The patch this binder covers, on a nucleotidyltransferase domain-containing protein from Sulfobacillus thermosulfidooxidans, runs from a helix across an arginine-bearing loop to an acidic stretch of strands and loops.

The target sequence: MDRSAILHDYIQKMVAVGHPEAIVVFGSEANHTANDESDFDFLVIEQNADPPRQRAIKYQMALRPRIIASDILVRTPEELQQAVAEGNPVMREILQKGRWVYGESSTFTTS

The starting design, a 91-residue minibinder: MKITKDQIYVGEDVVIQLLEEGLSGPEAIRKLLRQFAGDEYDEETVKFLVKMIERVMAGKEEFKGLSRREKRKKARELLEEAAKELKKEEQ

Predicted complex (target, then binder):
């Protein structure tokens, strides 16, 4: 299975287990520098009352057994809005240059 | 003991969580293994994974100053190395 097919499969699995409003791919996969050994990097945007450090567990479990390792960041829309307002450069870059593979970018960016 | 790539990735998840929460020790490791893998692994596998993760955490100062991505990459490399060395010790 090539990387594109695996990426699509992982997105479907994450959507099935959670209630994401959006999923953004960032890092090497988004900037076209990925190779066969590169991880996927995901930002998942969802309303979630859990402590931030626990939110990704269900997503990591859903992707098992993993063919490609994945780093999964989970943030609420409010947390993203605040990070952008505070000038967090990492979150601004993800939202501006990432690949929006699920959901609509206009909901979470300045538009 | 043979450790799969997915088990290395579970170990990586556990190491990152330990670093982020400032946790250590076999009880914390077992709790996190259960959170990421449920009750899937038999006790022999759990014991082996605990040993691997403890070896990586013994060098936790090597993670100081690294980005999240760098921490994940280093953790995976160290876990793979620990698995290899622990297999040699079983001989």
């Amino acid at each position: 299975m090539d990387r594109s097919a695996i990426l699509h499969d992982y997105i479907q699995k994450m959507v099935a287990v959670g209630h994401p409003e959006a999923i953004v791919v960032f890092g090497s996969e988004a900037n076209h520098t990925a190779n066969d050994e590169s991880d996927f990097d995901f930002l998942v945007i969802e309303q979630n009352a859990d402590p931030p450090r626990q939110r990704a567990i269900k997503y990591q479990m859903a992707l098992r057994p993993r063919i490609i390792a994945s780093d999964i960041l989970v943030r609420t829309p409010e947390e993203l809005q605040q990070a952008v307002a505070e000038g967090n450069p990492v979150m601004r870059e993800i939202l501006q240059k990432g690949r929006w593979v699920y959901g609509e970018s206009s909901t979470f960016t300045t538009s | 003991m043979k450790i799969t790539k997915d088990q290395i990735y579970v170990g990586e998840d556990v190491v990152i969580q330990l670093l982020e929460e400032g946790l250590s020790g076999p009880e914390a490791i077992r709790k996190l293994l259960r959170q990421f893998a449920g009750d899937e692994y038999d006790e022999e596998t759990v014991k082996f994974l605990v040993k691997m993760i403890e070896r990586v955490m013994a060098g936790k100062e090597e993670f100081k100053g690294l980005s999240r991505r760098e921490k994940r990459k280093k953790a995976r490399e160290l876990l793979e190395e620990a698995a290899k060395e622990l297999k040699k010790e079983e001989q």

The binder's first two helices and the loop after them face the target's Arg53, Ile57, Gln60, Arg64 and Arg66, while its fourth helix reaches the target's Asp39, Asp41 and Asp71. Every structure and outcome here is computed by a prediction model, with nothing measured in a lab. Each design mutates the working design, the best binder so far, and is compared with it.

We begin with Tyr9Arg/Asp13Ala/Glu40Asp. Tyr9 rests on the target's Arg66 and Ala69, Asp13 bonds with its Gln60 and Arg66, and Glu40 forms a salt bridge with its Arg64. Put simply, the trio is predicted to make the binder stick far less tightly. The model cannot place it reliably, perhaps because a positive charge arrives beside Arg66 just as a negative partner leaves.

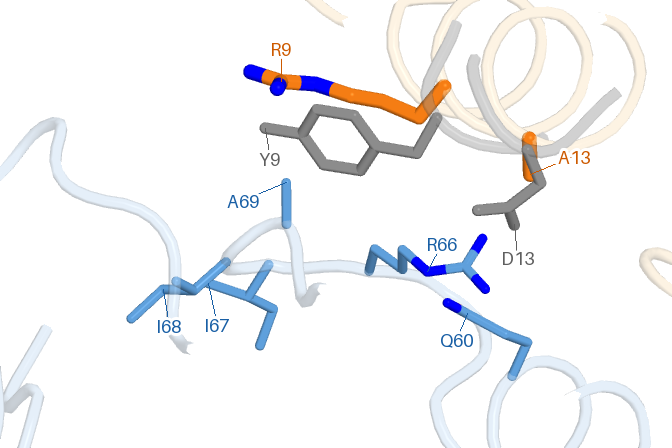
Tyr9Arg and Asp13Ala near the target's Gln60, Arg66 and Ala69, with old side chains gray, new ones orange and target residues blue. Here and below, any dashes link polar atoms that lie close in one sampled model; the discussion ignores those that don't recur across predictions.

In Phe36Glu/Arg76Lys, the original phenylalanine lies against the target's Ile57 and Gln60 from helix 2, and the arginine pairs with its Asp39 from helix 4. The variant's predicted affinity comes out far behind. No dependable complex emerges. A carboxylate is probably a poor cover for isoleucine, though the lysine may contribute.

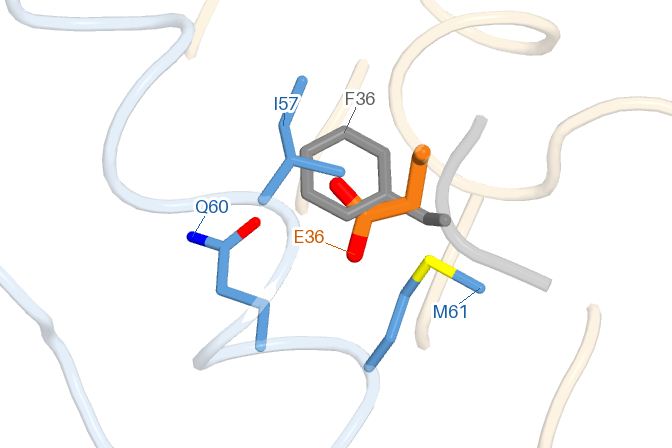
Phe36Glu beside the target's Ile57, Gln60 and Met61.

Tyr9Phe/Phe36Tyr/Glu40Asp revisits the rings over the target's Arg66 and Ile57 and the acid paired with its Arg64. Predicted affinity rises, and this becomes the working design. All three keep their partners, while the binder's Val10 and Gln17 lose contacts. The contacts do not explain the gain, but both rings and the charge survive.

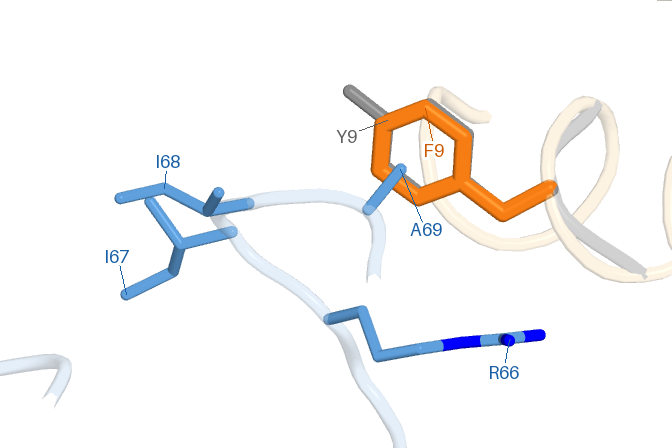
Tyr9Phe with target residues Arg66 to Ala69.

Next is Phe9Glu/Ala37Leu/Arg68Met. Phe9 covers the target's Arg66 and Ala69, Ala37 grazes its Met61 and Arg64, and Arg68 lies along its Leu73 and pairs with its Asp71. By the model's reckoning, this is a far weaker binder. Its placement is uncertain, and the lost ring, lost charge and added bulk are all plausible causes.

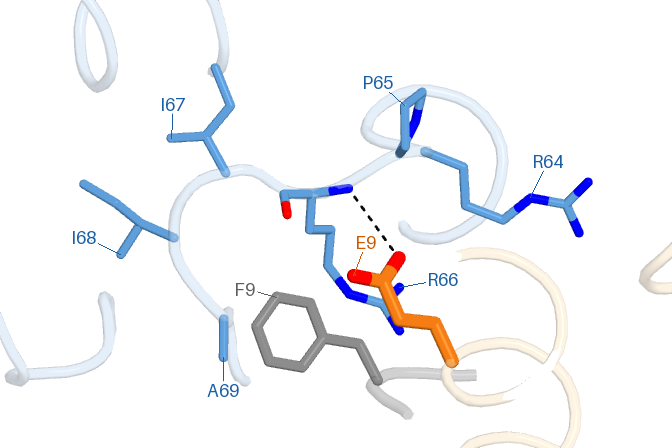
Phe9Glu along the target loop from Arg64 to Ala69.

Phe9Gln/Tyr41Phe changes the same ring, along with a loop tyrosine that hydrogen-bonds to the target's Arg64. The pair is predicted to loosen binding. Gln9 finds hydrogen bonds to Arg66 but leaves Ala69, Phe41 only brushes Arg64, and the binder's Asp6 loses its bonds to Arg66. The new polar contacts apparently cannot repay those losses.

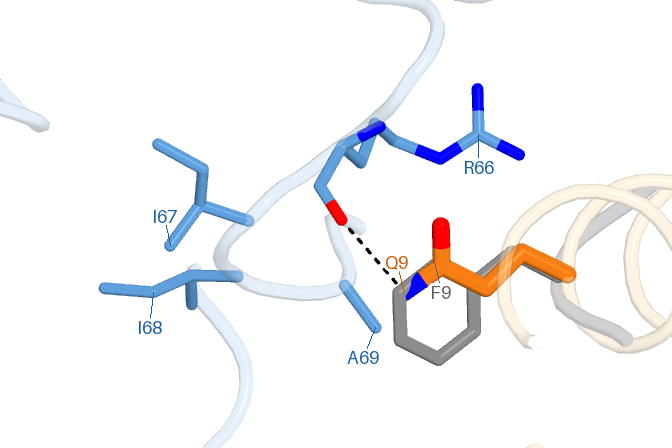
Phe9Gln with target residues Arg66 to Ala69.

In Val10Asn/Glu20Val/Arg69Tyr, Val10 starts out skimming the target's Arg64 and Arg66, Glu20 has a backbone hydrogen bond with its Arg53, and Arg69 pairs with its Asp41. Modelled affinity comes out far behind the working design's. Asn10 bonds to Arg66, but Val20 and Tyr69 hold nothing steadily. Losing contacts at separate ends of the site may be the cost.

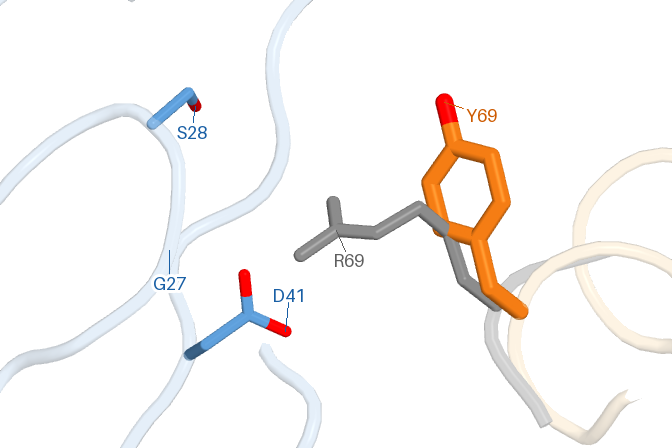
Arg69Tyr near the target's Gly27, Ser28 and Asp41.

Gln17Ala/Glu21Gln alters helix 1, where Gln17 lightly touches the target's Arg53 and Ile57 and Glu21 leans on Arg53. Predicted affinity stays about level, so the working design stands. Gln21 keeps its contact while Ala17 has no lasting one, suggesting that neither original side chain is essential here.

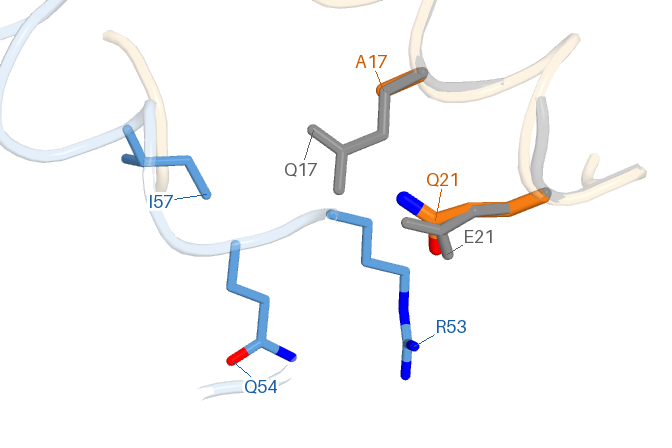
Glu21Gln and Gln17Ala by the target's Arg53, Gln54 and Ile57.

Lys5Arg/Glu12Leu also sits in helix 1. Lys5 hydrogen-bonds to the backbone of the target's Ile67, and Glu12 lies near its like-charged Asp39. The model rates this a stronger binder, and it becomes the working design. Arg5 keeps the bond, and Leu12 has no steady partner. The binder's Arg72 now pairs with Asp39, and Phe9 reaches the target's Ile68. Relief of charge repulsion is a likely reason, though the two mutations are not tested separately.

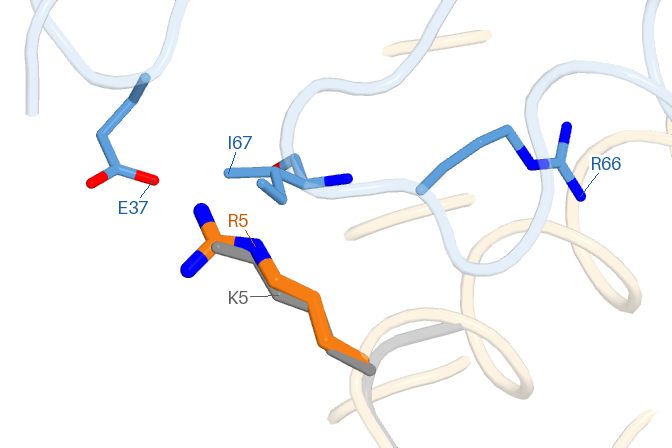
Lys5Arg near the target's Glu37, Arg66 and Ile67.

Asp13Asn/Asp40Ser neutralizes the acids paired with the target's Arg66 and Arg64, respectively. The result is expected to stick much less tightly. Asn13 still hydrogen-bonds to the target's Gln60, and Ser40 bonds to Arg64, but both salt bridges vanish, as does the binder's Asp6 bridge to Arg66. This loop seems to want real negative charge.

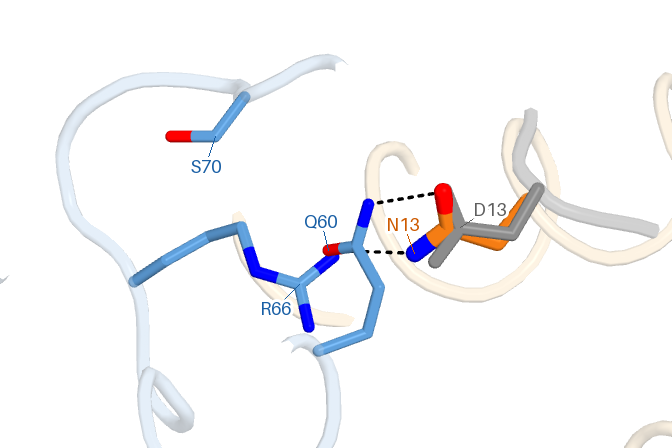
Asp13Asn among the target's Gln60, Arg66 and Ser70.

Glu21Gln/Asp40Trp changes a residue resting on the target's Arg53 and, again, the acid paired with its Arg64. Computed affinity comes out far behind. Gln21 keeps its contact, while Trp40 lies against Arg64 with no charge to offer. Since Glu21Gln was tolerated earlier, suspicion falls on the tryptophan.

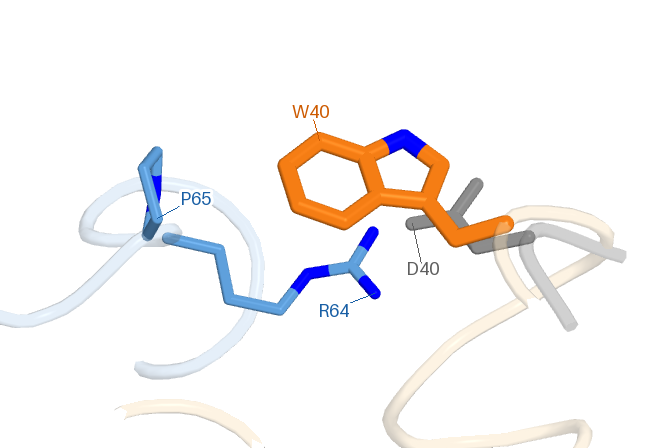
Asp40Trp beside the target's Arg64 and Pro65.

In Gln35Glu/Phe48Val/Glu54Leu, Gln35 touches the target's Ile57, while the other two sit in helix 3 with no steady target contact. Affinity is predicted to sink far below the working design's. The model finds no trustworthy arrangement. Contacts explain little here, though shrinking Phe48 might unsettle the binder's own fold.

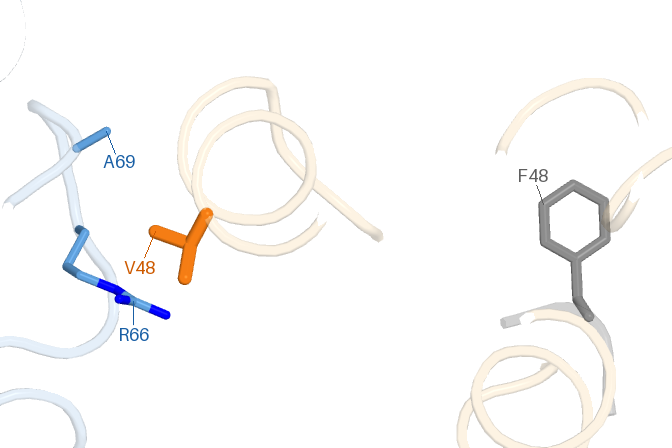
Phe48Val, with the variant laid onto the earlier design's pose, and the target's Arg66 and Ala69.

Glu20Leu/Arg76Tyr replaces a residue whose backbone bonds to the target's Arg53 and an arginine bridging its Glu37 and Asp39. By the model's reckoning, this is a weaker binder. Leu20 only grazes Arg53, and Tyr76 has no stable partner, plausibly because a neutral ring cannot replace a positive charge among acids.

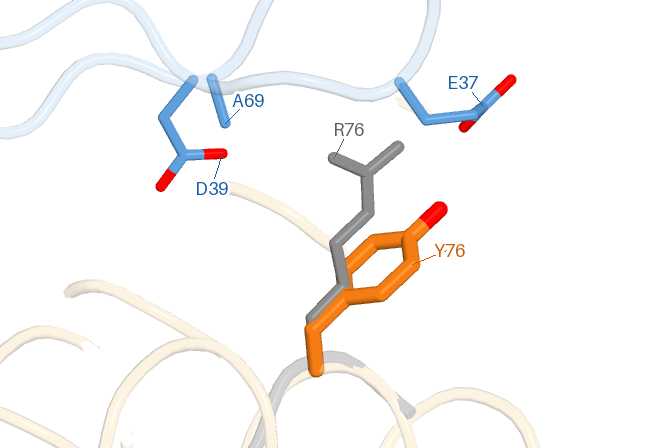
Arg76Tyr near the target's Glu37, Asp39 and Ala69.

Gln35Glu/Arg69Gln/Lys87Glu changes the glutamine on the target's Ile57, the arginine paired with its Asp41, and a helix 4 lysine with no regular partner. Put simply, the binder is predicted to stick about as before, and the mutations are set aside. Glu35 gains a salt bridge to the target's Arg53 while Gln69 gives one up, so the effects may cancel.

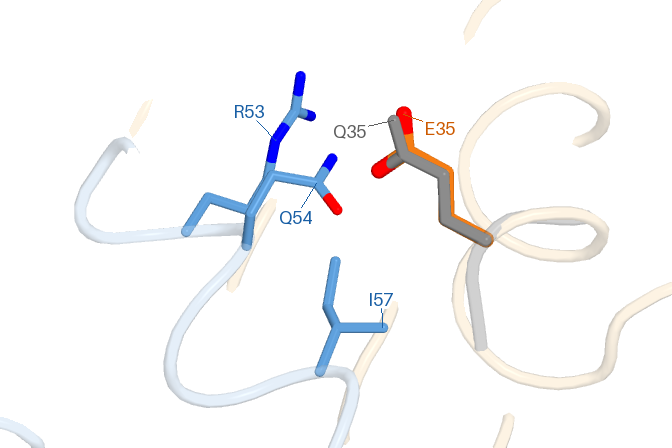
Gln35Glu with the target's Arg53, Gln54 and Ile57.

Arg69Thr/Arg72Asn removes that same partner of the target's Asp41, plus an arginine that bridges its Asp39 and Asp71 and bonds to its Ser70 backbone. Predicted affinity comes out far behind. Thr69 loses touch, and Asn72 reaches only Asp71. Because the previous design managed without Arg69, losing Arg72 looks the likelier cause.

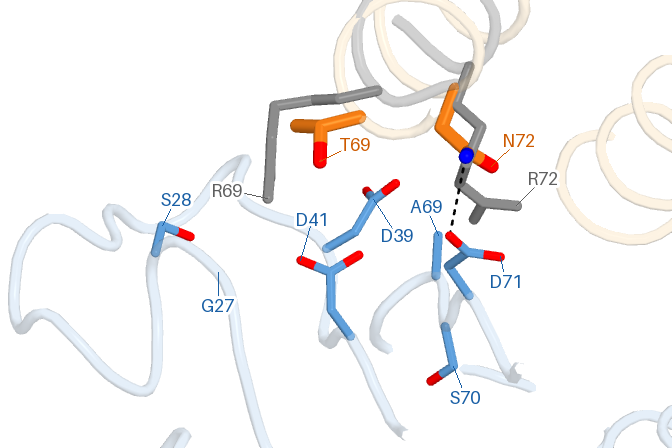
Arg72Asn and Arg69Thr facing the target's Asp39, Asp41, Ser70 and Asp71.

Gln17Ala/Arg69Gln combines two mutations seen before, at a light contact with the target's Arg53 and at the bridge to its Asp41. Modelled affinity rises, making this the working design. Ala17 nestles against Arg53, which gains hydrogen bonds from the binder's Gln35 and Tyr36. Gln69 just brushes the target's Phe26, Gly27 and Asp41. The smaller residue at 17 may let Arg53 settle in, although it brought no gain alongside Glu21Gln.

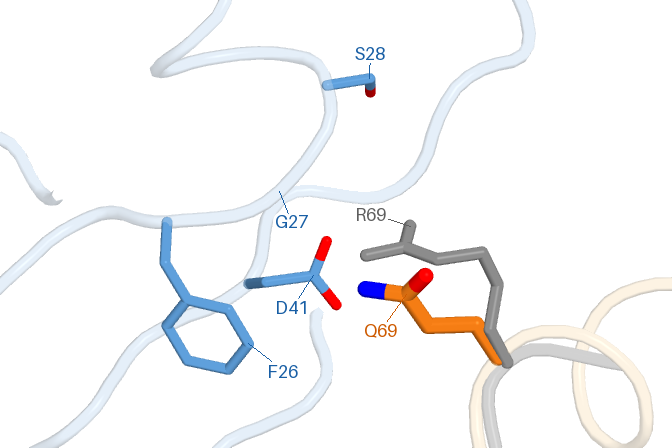
Arg69Gln near the target's Phe26, Gly27 and Asp41.

In Glu21Arg/Leu32Trp/Arg68Leu, Glu21 by now pairs with the target's Arg53, Leu32 skims that residue, and Arg68 holds the target's Asp71 and Leu73. The model sees a far weaker binder. Trp32 reaches the target's Ile57, but Arg21 puts like charge by Arg53, which loses its contacts with Ala17 and Gln35, and Leu68 lets go of Asp71. Either broken salt bridge could be responsible.

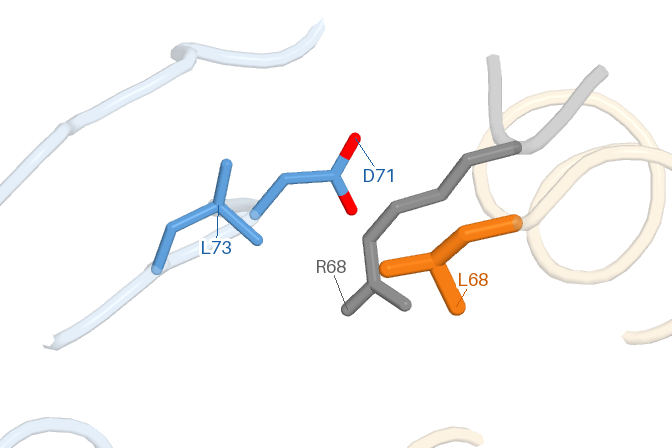
Arg68Leu beside the target's Asp71 and Leu73.

Arg5Met/Arg68Ile replaces the arginine bonded to the target's Ile67 backbone and the one holding its Asp71 and Leu73. The pair is predicted to weaken binding greatly. The complex cannot be modelled with confidence, and neither hydrophobic side chain could supply the original polar bonds.

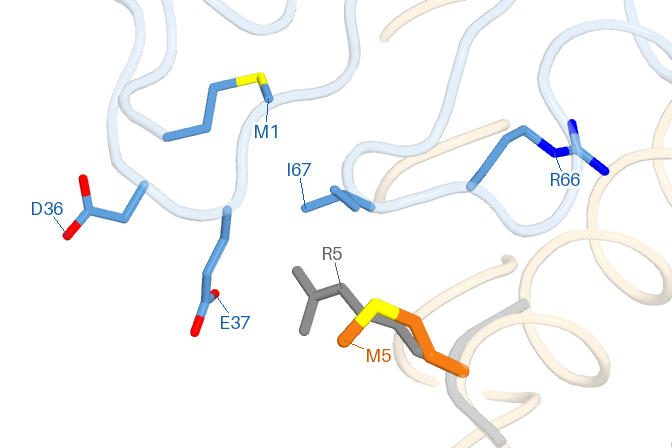
Arg5Met near the target's Asp36, Glu37, Arg66 and Ile67.

Val10Leu/Arg72Lys changes the valine against the target's Arg64 and the arginine spanning its Asp39, Ser70 and Asp71. Computed affinity comes out far behind. Leu10 slips off Arg64. Lys72 keeps its salt bridges and adds the target's Asp41, but loses the Ser70 backbone bond, and the binder's Arg68 no longer lies snugly on the strand. Shape probably matters as well as charge.

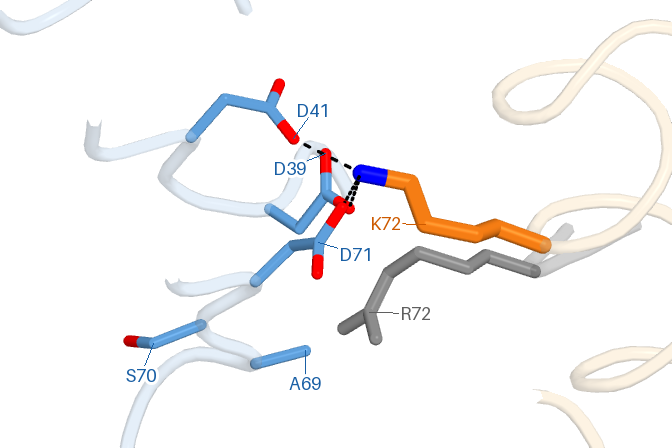
Arg72Lys among the target's Asp39, Asp41, Ser70 and Asp71.

The best design overall carries Lys5Arg/Tyr9Phe/Glu12Leu/Gln17Ala/Phe36Tyr/Glu40Asp/Arg69Gln. It is predicted to bind far better than the start, with a confidently modelled interface.

Its sequence: MKITRDQIFVGLDVVIALLEEGLSGPEAIRKLLRQYAGDDYDEETVKFLVKMIERVMAGKEEFKGLSRQEKRKKARELLEEAAKELKKEEQ

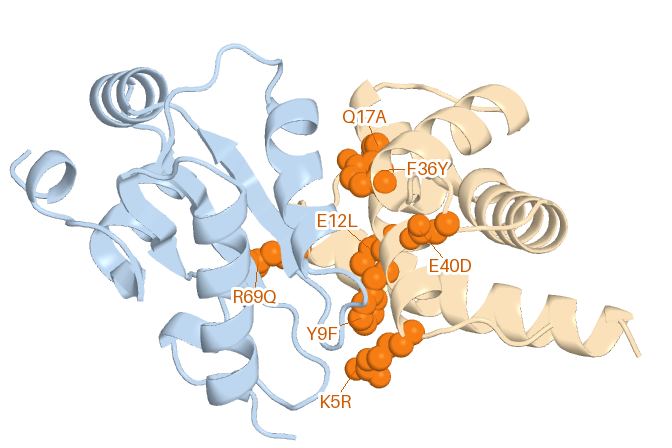
The final complex, with the target pale blue, the binder pale orange and side chains that differ from the start as orange spheres.

Most mutations came in groups, so the lessons are inferences. Facing the target's Arg64 and Arg66, the predictions favor acids at binder positions 6, 13 and 40, supported by Val10 and the Tyr41 hydroxyl, with Arg5 bonding to the nearby backbone. They favor aromatic rings at 9, over the target's Arg66 to Ala69, and at 36, over its Ile57 and Gln60. Around the target's Arg53, they favor a small residue at 17 and polar partners at 21, 35 and 36.

On the acidic side, the predictions favor arginines at binder positions 68, 72 and 76, facing the target's Asp71, Asp39 and Glu37, while 69 can be glutamine. They argue against an acid at 12 near the target's Asp39, against charged replacements for the rings, and against trading the central salt bridges for neutral side chains.